The target is a phosphohydrolase from Marinobacter, or possibly one domain of it. The site spans helices and neighboring loops, where a largely hydrophobic patch adjoins a helix rich in acidic residues.

The target's sequence is: MGYSAQRTEISTHSGRYVDLANPQPESFLIEDIARGLSNTCRFGGQCSQFYSVAQHSVLVSHLVPKQHQMAALLHDGSEGYAPDLQTPLKAMLPEFKAIEERVQAAIFKRFGLPYPMDASIKEADQKALATERRDLTPWGEDYWPLLGDVKPLPFKITAMNPQEAFSAFMDRFYELADTLIFDNQSRIGYA

The starting design is a 64-residue minibinder: ARFTLPFLTKEDFDAAIEFFEGFYDFEYDPDTGTYVYRSDDLEIFAYYDKKDKEYVFEFRRRRR

A model of the two together, with the target as the first chain:
Amino acid sequence: MGYSAQRTEISTHSGRYVDLANPQPESFLIEDIARGLSNTCRFGGQCSQFYSVAQHSVLVSHLVPKQHQMAALLHDGSEGYAPDLQTPLKAMLPEFKAIEERVQAAIFKRFGLPYPMDASIKEADQKALATERRDLTPWGEDYWPLLGDVKPLPFKITAMNPQEAFSAFMDRFYELADTLIFDNQSRIGYA
Amino acid sequence: ARFTLPFLTKEDFDAAIEFFEGFYDFEYDPDTGTYVYRSDDLEIFAYYDKKDKEYVFEFRRRRR
Repeated sequence: MGYSAQRTEISTHSGRYVDLANPQPESFLIEDIARGLSNTCRFGGQCSQFYSVAQHSVLVSHLVPKQHQMAALLHDGSEGYAPDLQTPLKAMLPEFKAIEERVQAAIFKRFGLPYPMDASIKEADQKALATERRDLTPWGEDYWPLLGDVKPLPFKITAMNPQEAFSAFMDRFYELADTLIFDNQSRIGYA
Repeated sequence: ARFTLPFLTKEDFDAAIEFFEGFYDFEYDPDTGTYVYRSDDLEIFAYYDKKDKEYVFEFRRRRR
């Protein structure tokens, strides 16, 4: 006999359900987050090749001070559940934005992370976006008010396929989680 | 999974070293031409890859 889902729940790869109307922190597994993010293309799929939110998240986690790196890795975690919408569309859909924010807060609570996020994460995200736009889209020379004068970083981005991105995300998560456990053996909220 | 950041020029590679030194204390090995960061959980190697003929940052999870 299978599980009978409520109308506000979505299924996840692990077989768990997440209630989008009232997301509970314990519903979130890192493997489900990574699966959703690695299968979700950035730019609404309008980029020149598949480039996942998971790969983006790994990159951003390397662009912030060490104490913020796990939050940076998970800064788009909700997009594994409320899929990435381009900013102009999301701005027209306030109920979607509200659902996305509740899911994001629940994920951060699950992993003991401060919410709202530190400003360095948004700054890193913009640097990543400028770099991704240069390397992975035809829009590298366009003006976007969101980016303003933010300069791309000096490295090239080579897109990973979904399984590569999933594995890279999981490796990064455990790398950061093991450091937190080791450095603060009783204080990181594993319950 | 292998996470890497390749570079076309030495100038861009050198700029990336300066950028990442804000977060990672690299040690340089002149015998291999490699910048190395090691913690208990992460290794970063930055070097010229002779096989692919490009400068690269390579990020590796370190197993405890």

All the structures and binding effects here are computed predictions, and none has been measured. Each mutant makes its replacements in the working design, meaning the best binder so far.

The binder's loop residue Arg2 only grazes the target's Met160. Is binding stronger or weaker with Arg2Asn? Neither: it is predicted to be about equal, so Arg2 stays. Asparagine grazes the same methionine, which suggests that the positive charge contributes little.

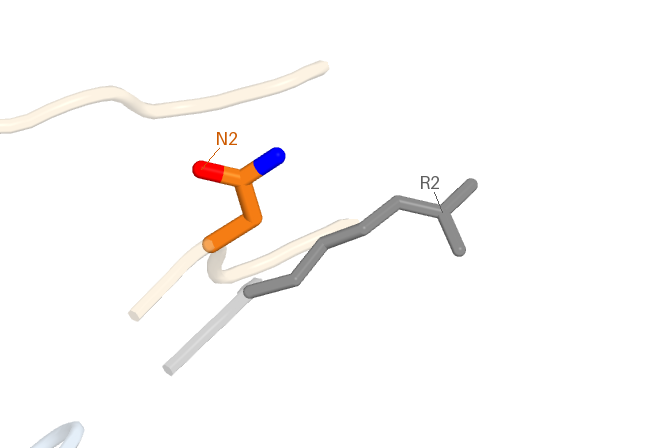
Arg2Asn, with the old side chain gray and the new one orange; target residues, blue in other close-ups, are too distant to appear. Dashes in these pictures mark polar contacts in a single prediction; the discussion ignores those that don't recur across predictions.

In a binder loop, Tyr24 hydrogen-bonds to the target's His62 and Gln69 and rests against Lys66. Strand residue Arg61 lies along the target's Asp171, Tyr174 and Glu175, with salt bridges to Asp171 and Asp178. How does Tyr24Leu + Arg61Lys change binding? It sharply erodes predicted binding, and no reliable bound arrangement emerges. Losing the tyrosine's hydroxyl or the arginine's broad charged tip could each be responsible.

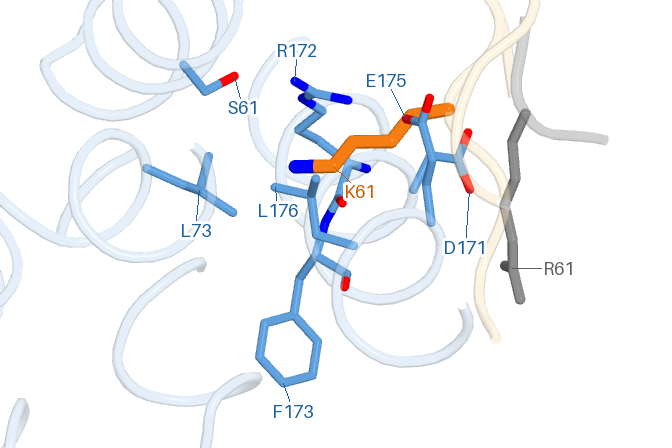
Arg61Lys overlaid on the working design's pose, near target residues including Asp171, Arg172 and Glu175.

At the binder's tail, Arg64 leans on the target's Phe182, while Arg61 lies along the acidic helix. Does Arg61Ala + Arg64Lys damage the interface? Yes, modelled binding suffers badly. Ala61 hardly reaches the target's Asp171 and Glu175, and Lys64 finds no lasting partner. The lost salt bridges are a plausible cause, though the two replacements cannot be separated.

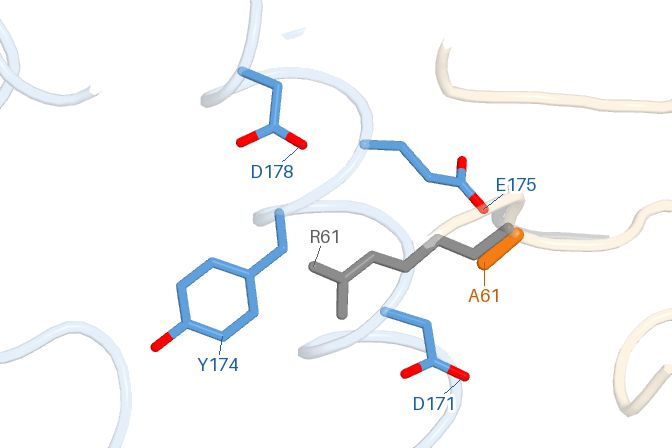
Arg61Ala with the target's Asp171, Tyr174, Glu175 and Asp178.

Back at the binder's Arg2, with its faint touch on the target's Met160, does Arg2Trp weaken binding? Yes, predicted binding falls steeply. Tryptophan also just skims Met160, and the binder's Pro6 stops packing against the target's Lys156. Since asparagine is tolerated, the bulky ring may be shifting this end of the binder.

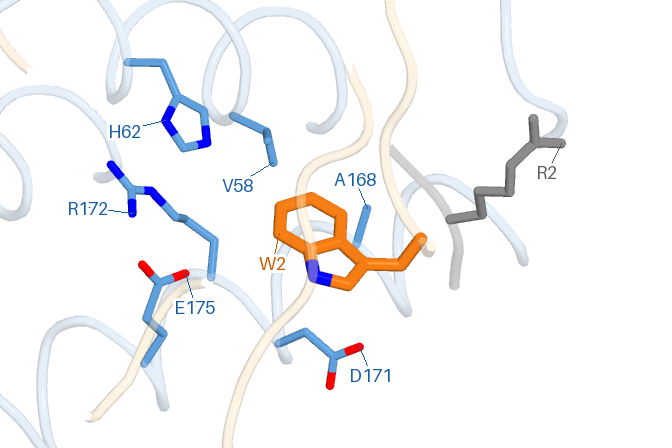
Arg2Trp with target residues including Val58, His62, Asp171 and Arg172.

Leu5, on the binder's first strand, sits against the target's Phe155. Would Leu5Tyr disrupt binding? Yes, the predicted disruption is severe, and the binder can no longer be placed with confidence. A larger, rigid ring may not fit where leucine does.

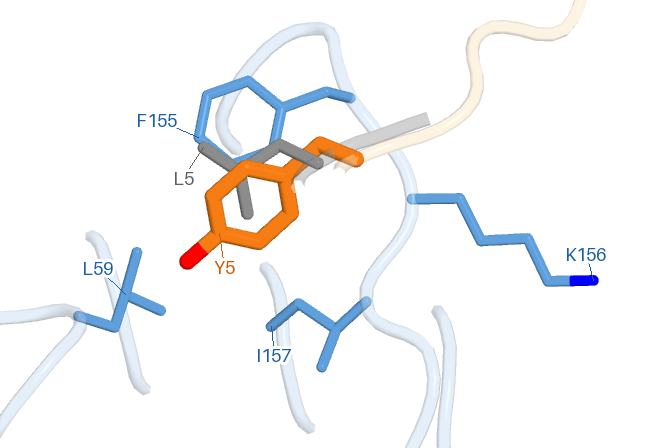
Leu5Tyr with the target's Leu59, Phe155, Lys156 and Ile157.

The binder's strand residue Tyr37 hydrogen-bonds to the target's Lys66. Loop residue Asp41 touches the target's Glu175, Asp178 and Thr179, hydrogen-bonding to the threonine. Is Tyr37Ile + Asp41Gly a stronger or weaker binder? Much weaker, by prediction, with no dependable pose. Both side chains lose their ability to hydrogen-bond, and glycine may also loosen the loop.

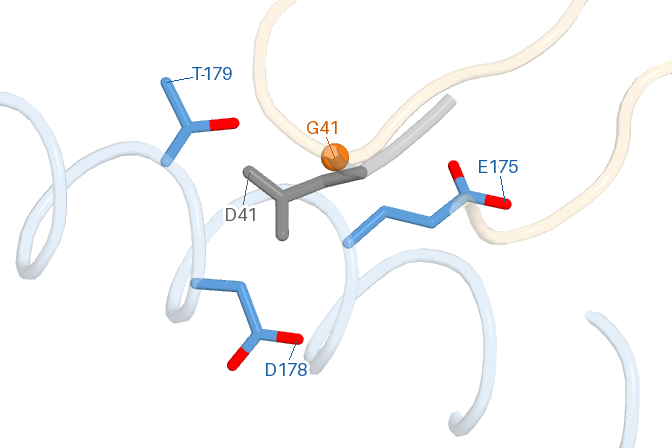
Asp41Gly with the target's Glu175, Asp178 and Thr179.

Ala16, in the binder's helix, brushes the target's Pro154, next to where Leu5 meets Phe155. What does Leu5Phe + Ala16Met do to binding? Computed binding drops heavily, and the bound position becomes uncertain. This fits the idea that position 5 has no room for a ring, although methionine could also crowd the interface.

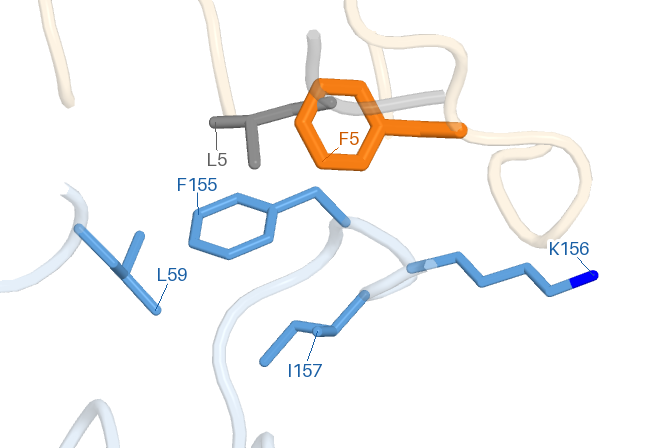
Leu5Phe overlaid on the working design's pose, with the target's Leu59, Phe155, Lys156 and Ile157.

Does Ala16Ser, at that same light contact with the target's Pro154, harm the interface? No, it is predicted to benefit binding, and this mutant becomes the working design. Ser16 lightly touches both Pro154 and Phe155. A small side chain seems to fit, but such faint contacts do not explain the gain.

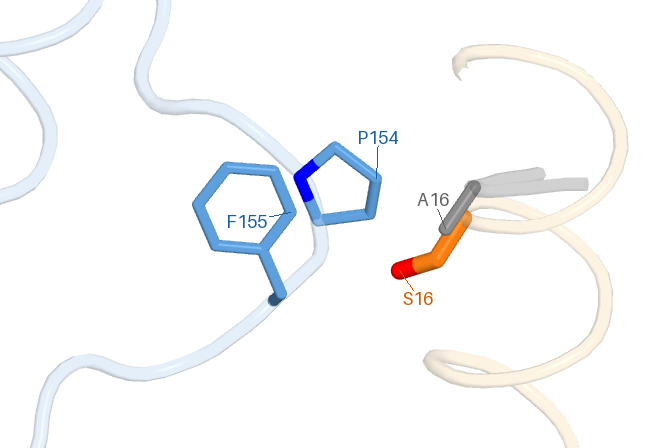
Ala16Ser with the target's Pro154 and Phe155.

The binder's loop residue Phe3 nestles against the target's Val58, Leu59 and His62. Does Phe3Leu weaken binding? Yes, according to the prediction. Leucine only skims Val58, His62 and Met160, probably because it fills less space than the ring. The binder's Ala1 also trades a backbone hydrogen bond to the target's Asp171 for contact with Glu164.

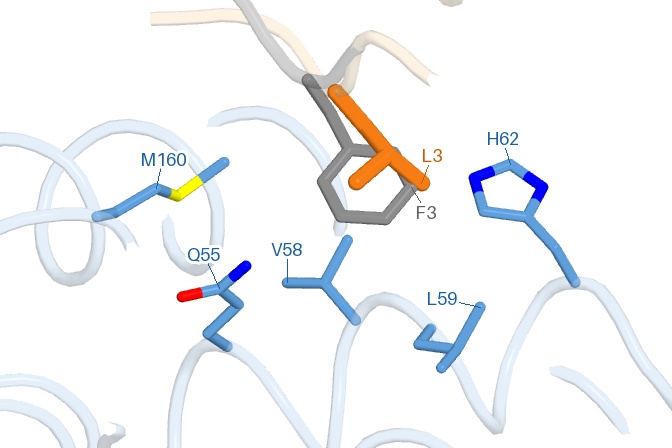
Phe3Leu with the target's Gln55, Val58, Leu59, His62 and Met160.

In the working design, strand residue Pro6 touches the target's Thr158, and helix residue Phe19 covers the target's Leu63 and Leu153. Would Pro6Leu + Phe19Ala disrupt binding? Yes, modelled binding is far poorer. Leu6 makes a backbone hydrogen bond with the target's Lys156, but Ala19 loses both leucines. The binder's Ala1 also leaves the target's Ser167, Ala168 and Asp171 for Glu164. The missing hydrophobic ring is the likelier culprit, though it is not tested alone.

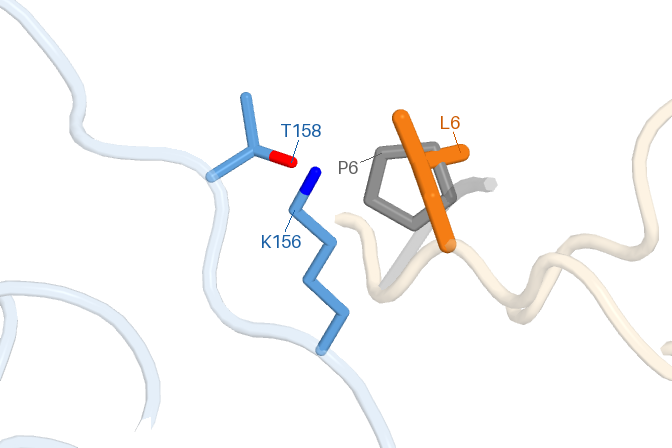
Pro6Leu with the target's Lys156 and Thr158.

The binder's Arg61 currently rests on the target's Asp171, Tyr174 and Glu175. How does Arg61Tyr change binding? It erodes predicted binding. Tyrosine hydrogen-bonds to the target's His62 and touches Asp171 and Arg172, but a neutral ring probably suits this acidic surface less well than a positive charge.

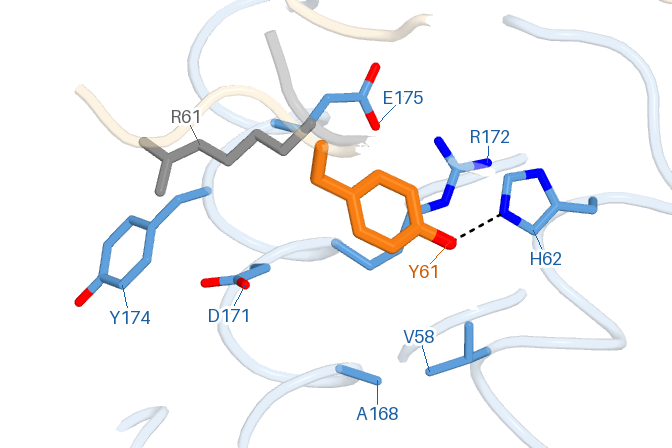
Arg61Tyr with target residues including His62, Asp171, Arg172 and Glu175.

The binder's Asp41 hydrogen-bonds to the target's Thr179 but sits against Glu175 and close to the negative charge of Asp178, while Pro6 touches Thr158. Does Pro6Thr + Asp41Ser damage the interface? No, binding is expected to improve, and both replacements join the working design. Thr6 pairs with the backbone of the target's Lys156. Ser41 keeps the Thr179 bond and adds one to the backbone of Glu175. Elsewhere, the binder's Asp40 reaches the target's Phe182, and Ala1 leaves Ser167 and Ala168. Relief of charge repulsion is a reasonable explanation, but neither replacement can take sole credit.

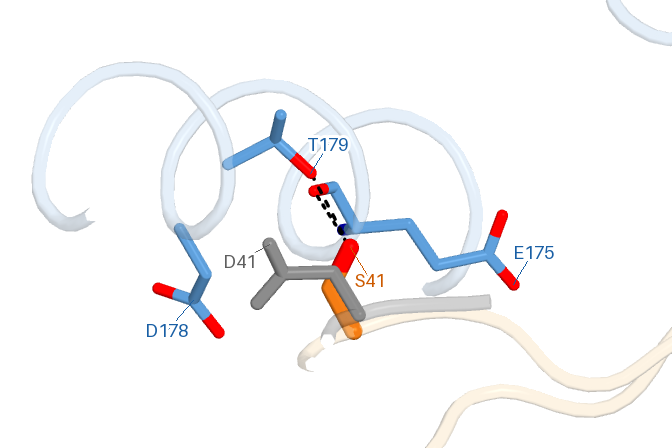
Asp41Ser with the target's Glu175, Asp178 and Thr179.

The binder's strand residue Arg60 scarcely reaches the target's Glu175. Does Arg60Gln make binding stronger or weaker? Neither: the prediction is about level, and Arg60 stays. Glutamine makes the same marginal contact, so this charge appears dispensable.

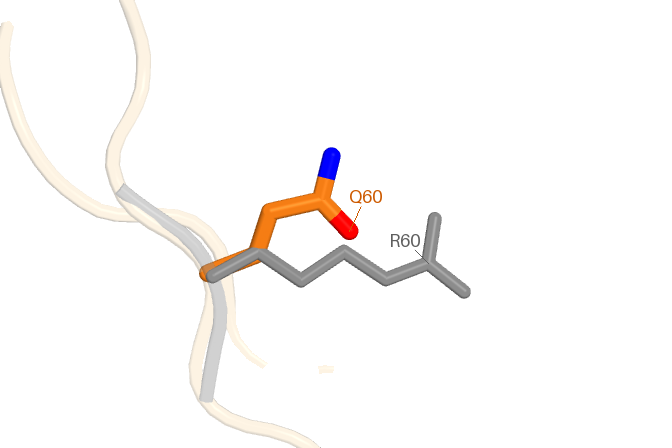
Arg60Gln, with no target residue near enough to draw.

Ser39, in a binder loop, has no consistent contact with the target. What does Ser39Tyr do to binding? It leaves computed binding roughly as is and is not kept. Tyrosine lies against the target's Thr179 and Phe182 and hydrogen-bonds to Asp183, while the binder's Asp40 bonds to the Thr179 backbone. However, the binder's Ser41 loses its hold on Glu175 and Thr179, so gains and losses may cancel.

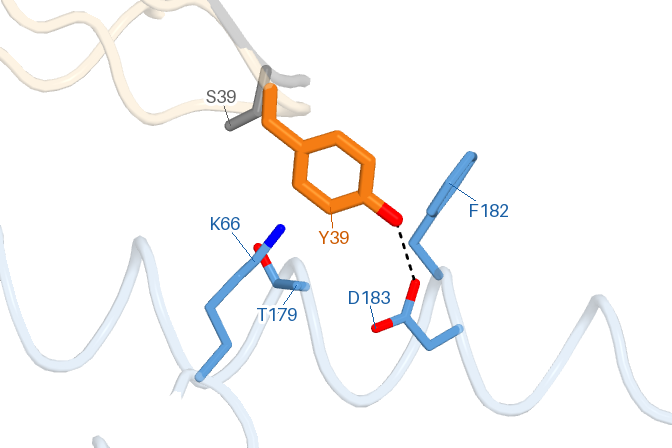
Ser39Tyr with the target's Lys66, Thr179, Phe182 and Asp183.

Ala1, at the binder's tip, touches the target's Glu164. Does Ala1Leu hurt the interface? Yes, binding is predicted to suffer. Leucine makes no stable contact, perhaps because a larger hydrophobic group is poorly matched to a spot beside glutamate.

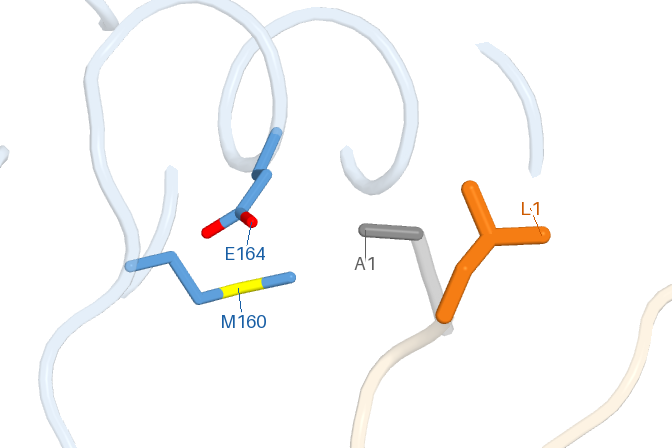
Ala1Leu with the target's Met160 and Glu164.

The binder's Tyr24 still hydrogen-bonds to the target's His62 and Gln69. Does Tyr24Lys weaken binding? Yes, the predicted loss is large. Lysine merely brushes Gln69, and the binder's Arg61 loses a salt bridge to the target's Asp171. Together with the earlier mutant carrying leucine here, this suggests the site needs a hydroxyl held in place by a ring.

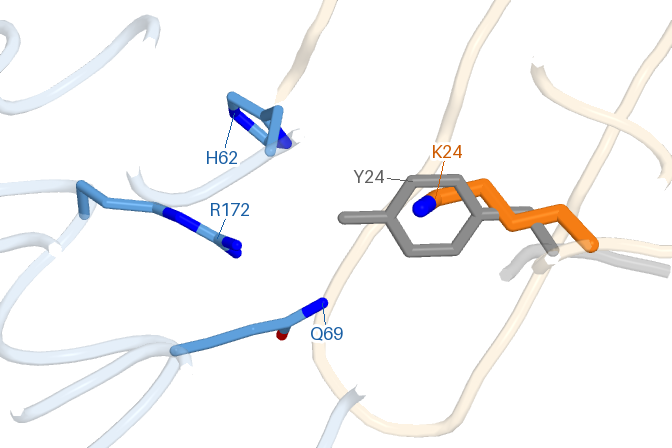
Tyr24Lys with the target's His62, Gln69 and Arg172.

The binder's strand residue Phe59 presses on the target's His62. Would Phe59Leu disrupt binding? Yes, modelled binding is badly disrupted. Leucine still meets His62, and the binder's Ala1, Phe3 and Leu42 even gain contacts, so the contacts alone do not account for the loss. A flat ring may simply fit the histidine better.

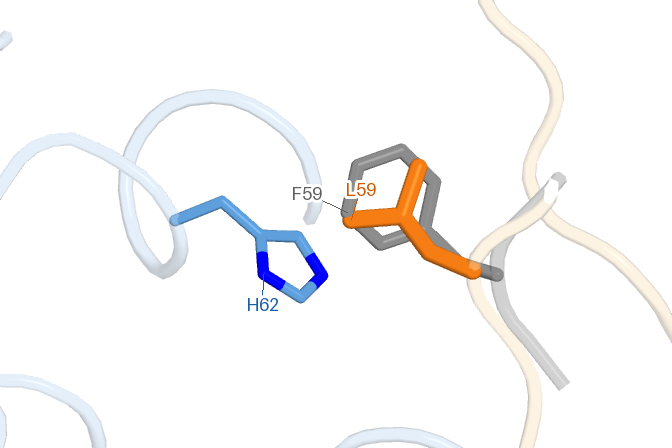
Phe59Leu with the target's His62.

Phe7, on the binder's first strand, lies over the target's Pro154 and Phe155. Is binding stronger or weaker with Phe7Met? Much stronger, by prediction, and the replacement enters the working design. Methionine keeps only the Phe155 contact, which leaves the gain unexplained. Its flexible chain may settle more easily where a ring is cramped.

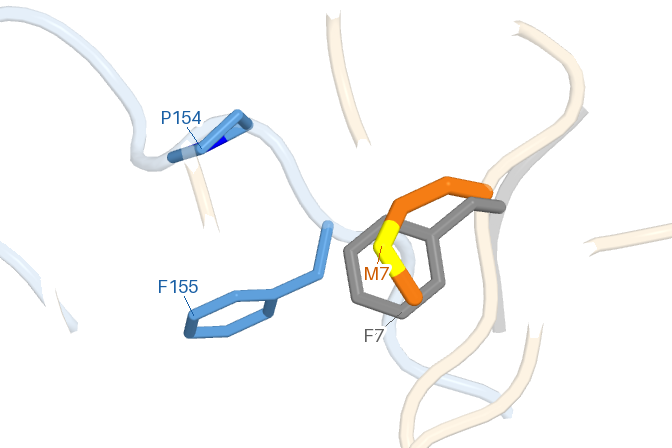
Phe7Met with the target's Pro154 and Phe155.

The best design overall carries Pro6Thr + Phe7Met + Ala16Ser + Asp41Ser. It is predicted to bind far better than the starting design, and its interface is modelled with confidence.

Its sequence is: ARFTLTMLTKEDFDASIEFFEGFYDFEYDPDTGTYVYRSDSLEIFAYYDKKDKEYVFEFRRRRR

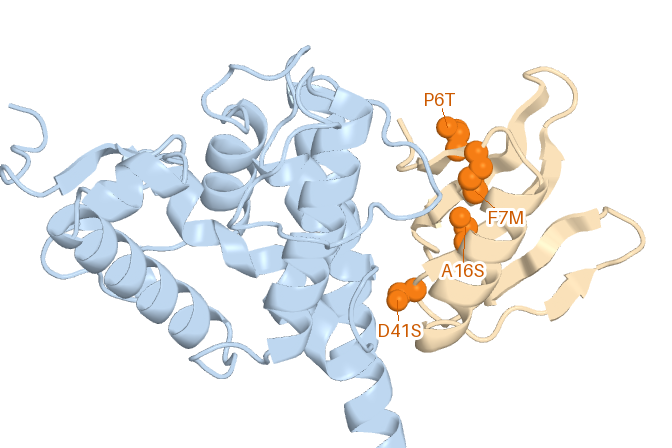
The whole final complex, with the target pale blue, the binder pale orange and the side chains that differ from the start shown as orange spheres.

The predictions favor a binder that covers the target's hydrophobic patch with carefully sized side chains. Around the target's His62 and Leu63, that means aromatic rings: the binder's Phe3 and Phe59, probably Phe19, and Tyr24 with its hydrogen-bonding hydroxyl. The binder's Phe20 and Phe23 also sit here but are untested. Against the target's Pro154 and Phe155, the preference is for the binder's nonaromatic Leu5 and Met7 and its small Ser16, with Thr6 pairing backbone to backbone alongside.

Along the acidic helix, the predictions favor arginine at binder position 61 and, on the evidence of a double mutant, a small neutral hydrogen-bonding residue at 41. They argue against bulky hydrophobic groups at positions 1 and 2, rings at 5, and giving up the rings around the target's His62. Extra contacts alone are a poor guide, since a side chain that gains them can cost its neighbors theirs.